# A nanobody against yeast Cdc53

Target sequence: GSNKRLTEDERIEKELNTERQIFLEACIVRIMKAKRNLPHTTLVNECIAQSHQRFNAKVSMVKRAIDSLIQKGYLQRGDDGESYAYLA

Starting nanobody (VHH): QVKLQESGGGLVQPGESLTLSCAVSVRLDDAILIGWYRQAPGKQREMVASILGRDGTSYLDSVKGRFTVSRDNTKNTVKLQMNSLKPEDTAIYYCNAGIDGSGSLKDYWGQGTQVTVSS

The two are predicted to dock like this:
């Protein structure tokens, strides 16, 4: 029925978005492991470029991935609020 | 070249367990993201479990609490412990690695191993 189709479509989209966020997190970790410190705009642009092999990432997706990595302790927001540092 | 080789698939009854293993031909220390995907007939491939960095695990909602992904850097292997298997877990399971390469993250896939849970 229609309810199953709507639920299945929502489940598929959620799973795809979760997969994409994890891939973006991996791109960000790779970038920041190499650079150690980077301005927000530079990190976002590099992440979009590296993820293009899989999908066209939106800036909002990259921002969420950065926030997730800060919450997980991989990144620290800089004192100026415009940069990030790698924590490992 | 980087090679990923899965093993451990097979036919099992519902409720049983399997352990999948993925041998990686390069040091796992160089892997940024490693994990397991699966694809059932007629469905899109979906990420089942992943490890970001050393210990950042993530799981598909339908397998949380039943599956555990782990890595053994000494043996250059990634494992997926699958407990309480259900018919809906039937799929080809692929090992995937995003490995730090010159200038970019390089994405590698295994050939897959079949897991069949009888109905």
């Amino acid at each position: 029925g229609s309810n199953k189709r709507l639920t299945e479509d929502e489940r598929i989209e959620k799973e795809l978005n979760t997969e994409r966020q994890i891939f973006l997190e991996a791109c960000i970790v790779r970038i920041m492991k190499a650079k150690r410190n980077l301005p927000h705009t530079t990190l976002v642009n590099e992440c979009i470029a590296q993820s293009h092999q899989r999908f066209n990432a939106k800036v909002s997706m990259v921002k969420r991935a950065i926030d997730s990595l800060i919450q997980k302790g991989y990144l620290q927001r800089g004192d100026d609020g415009e940069s990030y540092a790698y924590l490992a | 070249q980087v090679k990923l080789q899965e093993s451990g698939g097979g036919l099992v009854q519902p409720g049983e367990s399997l352990t999948l293993s993925c041998a990686v031909s390069v040091r796992l220390d160089d892997a940024i993201l490693i994990g397991w995907y699966r694809q059932a007939p007629g469905k899109q491939r979906e990420m089942v479990a992943s490890i970001l960095g050393r210990d950042g695990t993530s799981y598909l909602d339908s397998v949380k609490g039943r599956f555990t992904v782990s890595r053994d850097n000494t043996k250059n292997t990634v494992k997926l412990q699958m407990n309480s298997l259900k018919p809906e877990d039937t799929a080809i399971y692929y090992c995937n690695a995003g490995i730090d390469g010159s200038g970019s993250l390089k994405d590698y896939w295994g050939q897959g191993t079949q897991v069949t849970v009888s109905s």

The target comes from cell division control protein 53 (Cdc53) of Saccharomyces cerevisiae. The site is mostly helical: the target's nonpolar Ile22, Phe23, Ala26, Cys27 and Val29 lie among its charged Lys14, Glu15, Glu19, Glu25, Arg30, Lys33 and Arg54, with Gln53 and the loop residue Tyr74 also facing the binder.

All structures and outcomes here are computed, and none has been measured experimentally. Numbering is sequential along each chain, with no antibody scheme. Every mutation is in the binder, and each trial builds on and is compared with the running best, initially the starting design.

## The target's central helix and its arginines

Problem: In trial 1, what does Ile32→Glu do in CDR1?

Solution: It is predicted to be very damaging. Ile32 rests against the target's Ala26, Val29 and Arg30, whereas the variant cannot be placed reliably. Burying a carboxylate against nonpolar residues probably costs more than the nearby arginine can repay.

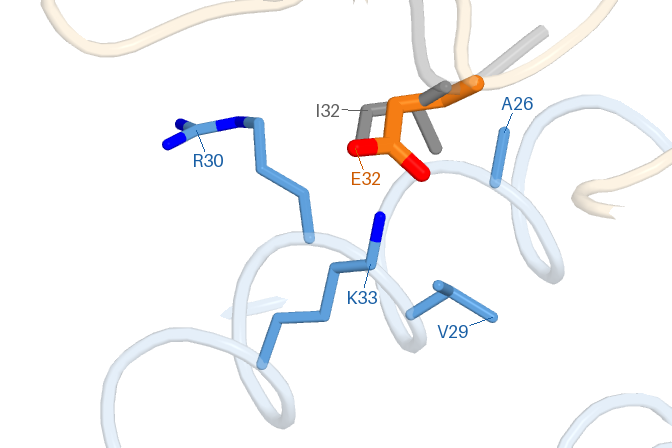
Ile32→Glu near the target's Ala26, Val29, Arg30 and Lys33, with the old side chain gray, the new one orange and target residues blue. Each close-up shows one of several predicted models, with close polar atoms joined by dashes; the text counts only contacts that most of the models share.

Problem: Trial 2 combines Leu52→Ser in CDR2 with Asp100→Val in CDR3. How does it fare?

Solution: This is a far poorer predicted binder, with no dependable binding mode. Leu52 covers the target's Glu25, Ala26, Val29 and Tyr74, and Asp100 forms a salt bridge with its Arg30. Serine offers little nonpolar surface and valine no charge, so either could be responsible.

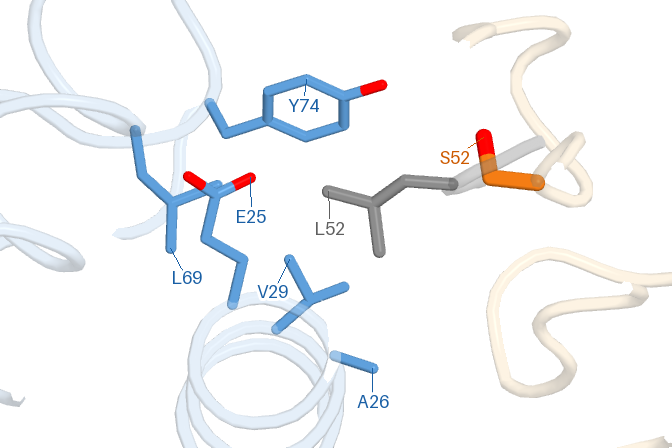
Leu52→Ser, overlaid on the earlier pose, near the target's Glu25, Ala26, Val29 and Tyr74.

Problem: What happens in trial 3, with Asp100→Pro and Asp107→Glu in CDR3?

Solution: The pair is computed to be highly unfavorable. The aspartates form salt bridges with the target's Arg30 and Arg54, respectively; without them, no convincing complex emerges. Proline removes a charge and constrains the backbone, while glutamate carries its charge farther out. Their effects cannot be separated.

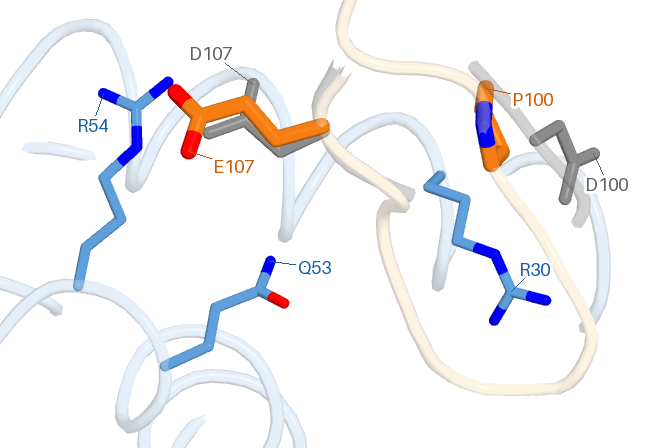
Asp100→Pro and Asp107→Glu, overlaid on the earlier pose, near the target's Arg30, Gln53 and Arg54.

## The CDR loops around the target's Phe23, Ala26 and Val29

Problem: Trial 4 makes Gly98→Leu in CDR3. What follows?

Solution: The mutation is predicted to be advantageous and joins the running best. Glycine has no lasting contact with the target, but leucine meets its Phe23, plausibly shielding the aromatic ring from water. The binder also shifts: its Ile32 now rests on just the target's Ala26 and Val29, and its Leu105 on Ala26, Cys27 and Arg30.

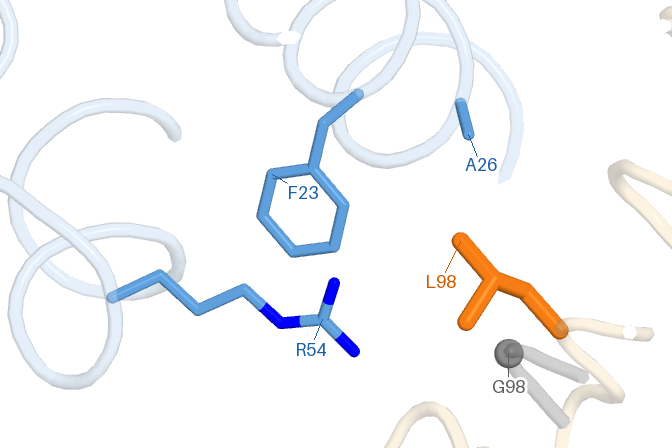
Gly98→Leu near the target's Phe23, Ala26 and Arg54.

Problem: How do Ser104→Ala and Leu105→Val, both in CDR3, perform in trial 5?

Solution: Together they make a much poorer predicted binder. Alanine, like serine, only grazes the target's Arg30. Valine keeps leucine's contact with Arg30 but loses the target's Ala26 and Cys27. This suggests position 105 as the cause, though a double mutation cannot establish it.

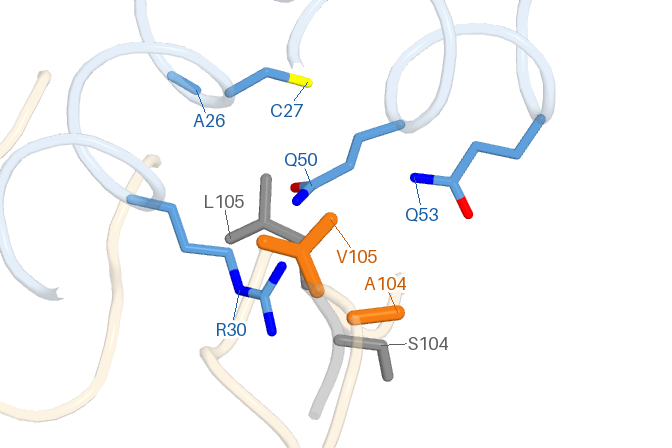
Ser104→Ala and Leu105→Val near the target's Ala26, Cys27, Arg30 and Gln53.

Problem: What is the effect of Leu52→Asn in trial 6?

Solution: It is computed to be strongly unfavorable. Leucine nestles among the target's Glu25, Ala26, Val29 and Tyr74, with a backbone hydrogen bond to Tyr74; with asparagine, the binder's position becomes uncertain. The two are similar in size, so a polar amide probably suits this largely nonpolar spot badly.

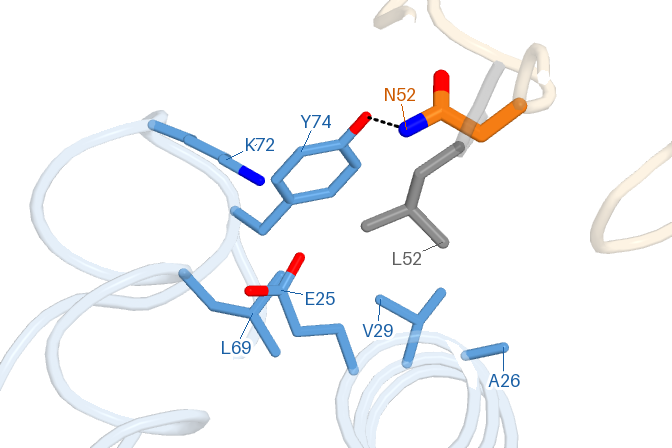
Leu52→Asn near the target's Glu25, Ala26, Val29 and Tyr74.

Problem: Trial 7 pairs Ile32→Tyr with Leu52→Val. How does it compare?

Solution: The variant is a poorer predicted binder. Tyrosine keeps the target's Ala26 and Val29 and adds its Arg30. Valine retains the target's Glu25 and the backbone bond to Tyr74, but gives up Ala26, Val29 and close packing with Tyr74. The binder's Arg54 and Asp55 gain hydrogen bonds to Tyr74, apparently too little compensation, although neither mutation is tested alone.

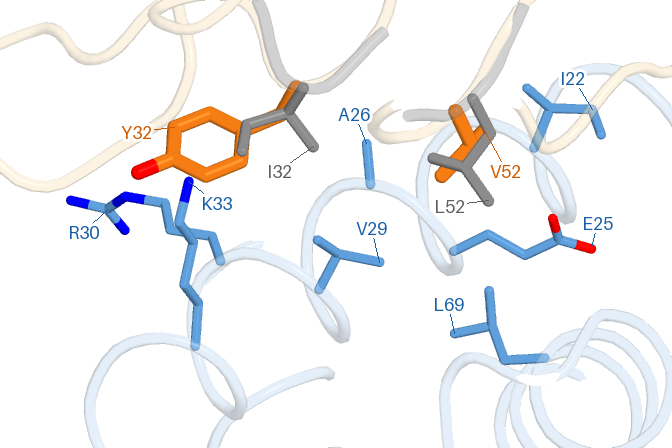
Ile32→Tyr and Leu52→Val near the target's Glu25, Ala26, Val29 and Arg30.

Problem: What comes of Leu98→Arg with Leu105→Asn in trial 8?

Solution: The combination is predicted to be severely damaging. Leu98 covers the target's Phe23, and Leu105 its Ala26, Cys27 and Arg30; the variant finds no credible fit. Both replacements bring polar groups to a greasy surface, a likely penalty that cannot be divided between them.

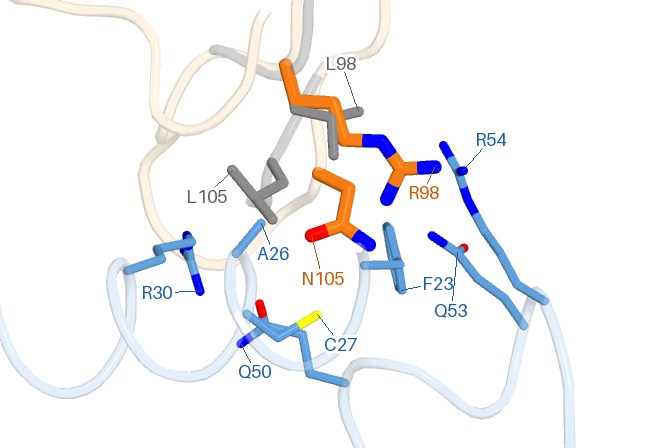
Leu98→Arg and Leu105→Asn, overlaid on the earlier pose, near the target's Phe23, Ala26, Cys27 and Arg30.

Problem: Trial 9 makes Leu105→Val alone. What is the result?

Solution: The mutation is computed to be very unfavorable, enough by itself to account for trial 5. Valine again touches the target's Arg30 while losing its Ala26 and Cys27. Nonpolar character seems insufficient without leucine's reach.

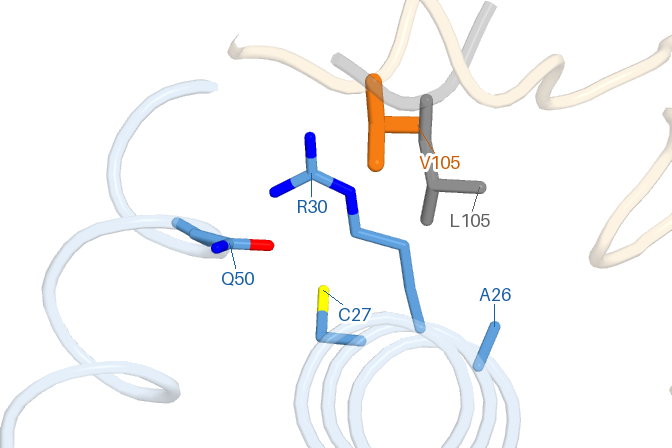
Leu105→Val near the target's Ala26, Cys27 and Arg30.

Problem: In trial 10, how does Ile32→Thr fare alongside Gly53→Asn in CDR2?

Solution: The pair yields a poorer predicted binder. Threonine keeps isoleucine's contacts with the target's Ala26 and Val29. Where glycine skims the target's Tyr74, asparagine hydrogen-bonds to its Lys33 and Tyr86, and the binder's Asp55 gains a bond to Tyr74. These contacts do not explain the decline; threonine's polarity or the loss of glycine's flexibility might.

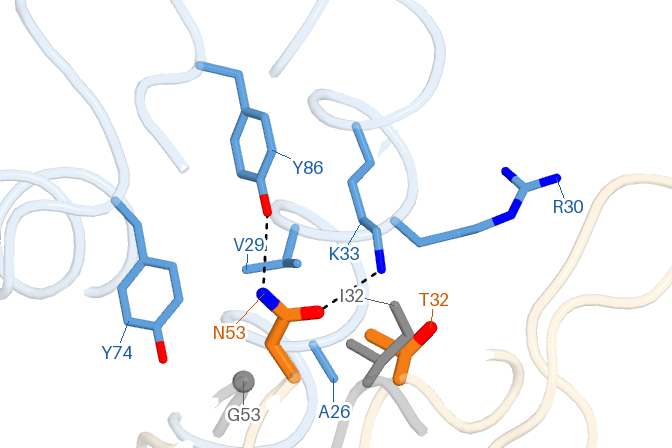
Ile32→Thr and Gly53→Asn near the target's Ala26, Val29, Lys33 and Tyr86.

Problem: What does Asp29→Ala in CDR1 do in trial 11?

Solution: It is predicted to be damaging. Aspartate brushes the target's Lys33, alanine makes no persistent contact, and the binder moves. So faint a contact explains little, though the charge may help orient the loop.

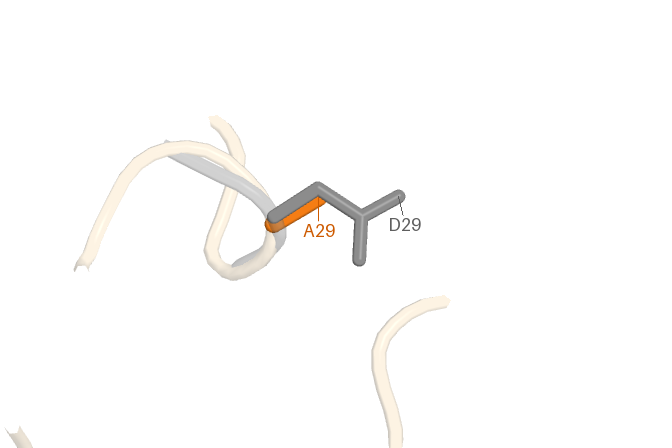
Asp29→Ala, with the old binder overlaid on the new pose and no target residue near enough to draw.

Problem: How does Leu98→Ile work out in trial 12?

Solution: The swap is computed to be unfavorable. Isoleucine keeps the target's Phe23 and adds its Ala26, so lost contacts are not the explanation. Branching next to the backbone may fit less comfortably here.

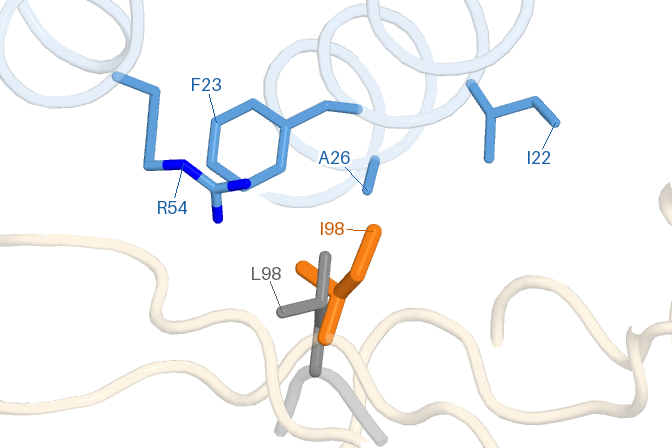
Leu98→Ile near the target's Ile22, Phe23 and Ala26.

Problem: Trial 13 joins Leu33→Gly in CDR1 with Asp55→Ser in CDR2. What happens?

Solution: The result is a far poorer predicted binder, with no well-defined placement. Leu33 lies against the target's Ile22, while Asp55 only skims its Tyr74. Removing the leucine side chain seems the likelier cause, but it is not isolated.

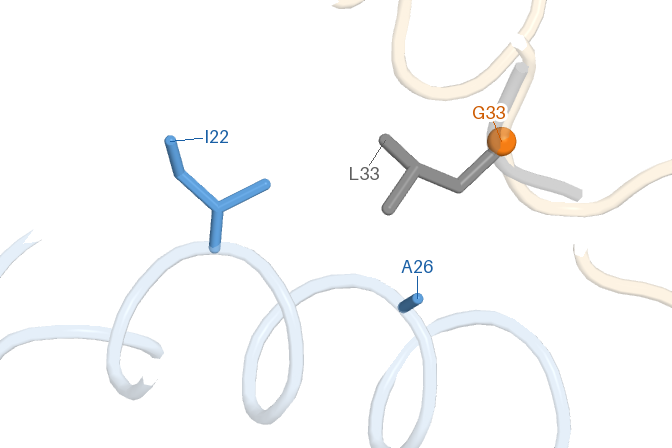
Leu33→Gly, overlaid on the earlier pose, near the target's Ile22 and Ala26.

## CDR3 beside the target's Arg30 and Gln53

Problem: What follows from Ser104→Arg in trial 14?

Solution: It is computed to be favorable and enters the running best. Serine lightly touches the target's Arg30; arginine does so too and also brushes its Gln53. A longer polar side chain may suit this edge, though such light contacts explain the gain only weakly.

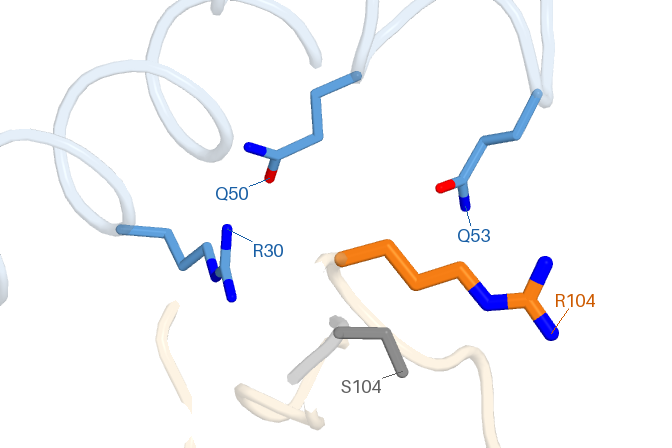
Ser104→Arg near the target's Arg30, Gln50 and Gln53.

Problem: Trial 15 makes Ser102→Gly and Arg104→Gln in CDR3. How does it compare?

Solution: This is a better predicted binder, and both mutations are carried forward. Glutamine replaces arginine's glancing contacts with a hydrogen bond to the target's Gln53, and removes a positive charge near its Arg30. Neither residue at position 102 holds a target contact, but glycine could ease the loop's conformation, so the credit belongs to the pair.

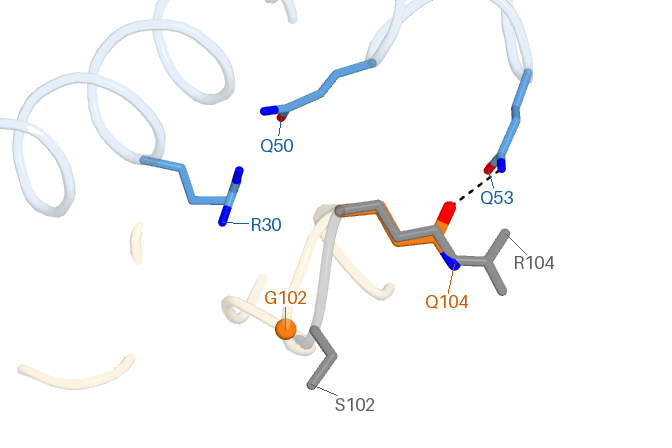
Ser102→Gly and Arg104→Gln near the target's Arg30, Gln50 and Gln53.

## CDR2 and its neighbors, from the target's Ile22 to its Arg30

Problem: What does Ser50→Lys in CDR2 bring in trial 16?

Solution: It is predicted to be damaging. Serine grazes the target's Ile22, while lysine settles on nothing. The binder's Met47 loses the target's Glu19 and Ile22, and its Ser58 also loses Ile22. CDR1 gains contacts with the target's Ala26, Arg30 and Lys33, suggesting that the long, charged side chain tips the binder away from Ile22.

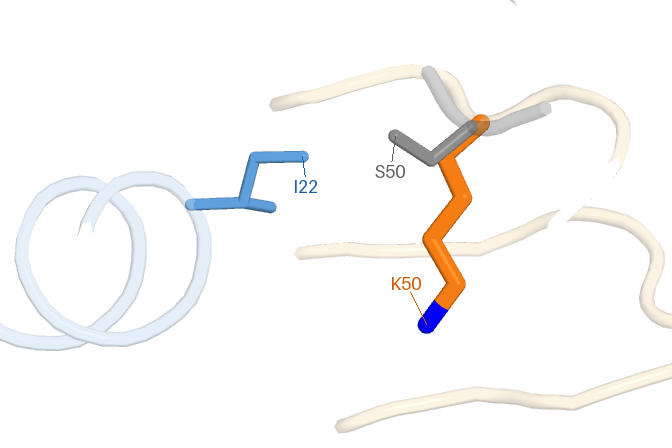
Ser50→Lys near the target's Ile22.

Problem: How do Leu33→Val and Leu52→His fare in trial 17?

Solution: They are computed to be highly unfavorable together. Leu33 meets the target's Ile22, and Leu52 its Glu25, Ala26 and Val29, with a backbone bond to Tyr74; the variant yields no trustworthy complex. Valine's shorter reach, histidine's polar ring or both could be responsible.

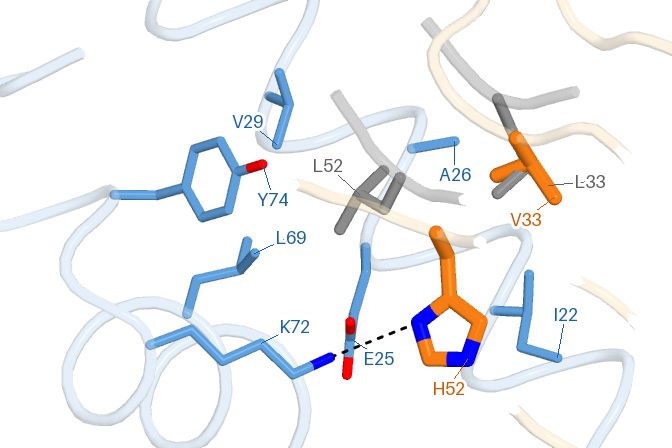
Leu33→Val and Leu52→His, overlaid on the earlier pose, near the target's Ile22, Glu25, Ala26 and Val29.

Problem: What is the effect of Ser58→Lys in CDR2 in trial 18?

Solution: It gives a poorer predicted binder. Both side chains rest against the target's Ile22, so the contacts leave the decline unexplained. A flexible, charged side chain may be costly beside that nonpolar residue.

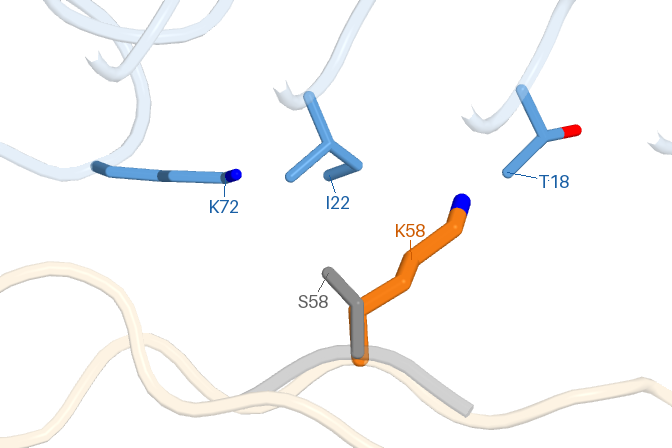
Ser58→Lys near the target's Thr18, Ile22 and Lys72.

Problem: Trial 19 combines Asp55→Gly with Asp100→Gly. What results?

Solution: The pair is predicted to be very damaging. Position 100 trades packing and a salt bridge with the target's Arg30 for a faint touch. The binder's Leu52 loses the target's Glu25 and Ala26, and its Met47 loses Glu19. Gly55 upgrades a glancing contact with the target's Tyr74 to a backbone hydrogen bond, the binder's Arg54 forms another, and CDR1 gains some packing. The lost salt bridge is a plausible cause, though not an isolated one.

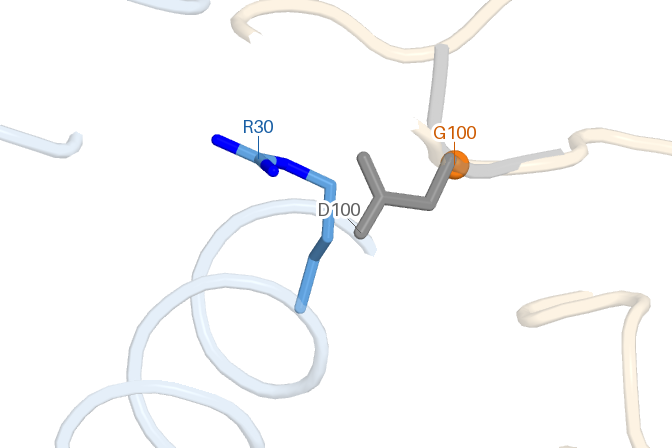
Asp100→Gly near the target's Arg30.

## The whole interface

The overall best comes from trial 15 and differs from the start by Gly98→Leu, Ser102→Gly and Ser104→Gln. It is a far better predicted binder than the starting design, with a confidently modelled interface.

Final sequence: QVKLQESGGGLVQPGESLTLSCAVSVRLDDAILIGWYRQAPGKQREMVASILGRDGTSYLDSVKGRFTVSRDNTKNTVKLQMNSLKPEDTAIYYCNALIDGGGQLKDYWGQGTQVTVSS

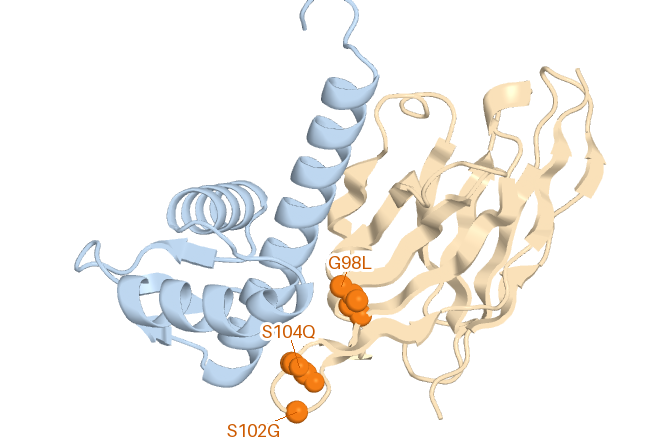
The final complex, with the target pale blue, the binder pale orange and side chains that differ from the start as orange spheres.

The predictions favor well-fitted aliphatic side chains over the target's central helix: Leu98 on its Phe23, Leu105 on its Ala26 and Cys27, and Ile32 and Leu52 on its Ala26 and Val29. Single mutations support each of these positions. The binder's Leu33 and Met47 cover the target's Ile22, and its Ser50 and Ser58 there are preferred to lysine.

Around this core, the modelled interface pairs the binder's Asp100, Asp107 and Asp61 with the target's Arg30, Arg54 and Lys14, respectively, although no trial isolates these salt bridges. The predictions also favor keeping the binder's Asp29, and placing a longer polar side chain at position 104, where glutamine bonds to the target's Gln53. The backbones of the binder's Leu52 and Gly56 bond to the target's Tyr74, while the binder's Glu46 remains near the like-charged target Glu15, a possible repulsion left untested.

The predictions argue against putting charge or polarity into the nonpolar core, shortening Leu105, or treating isoleucine as equivalent to Leu98. Variants that gain peripheral hydrogen bonds while altering the core are also computed to fare worse.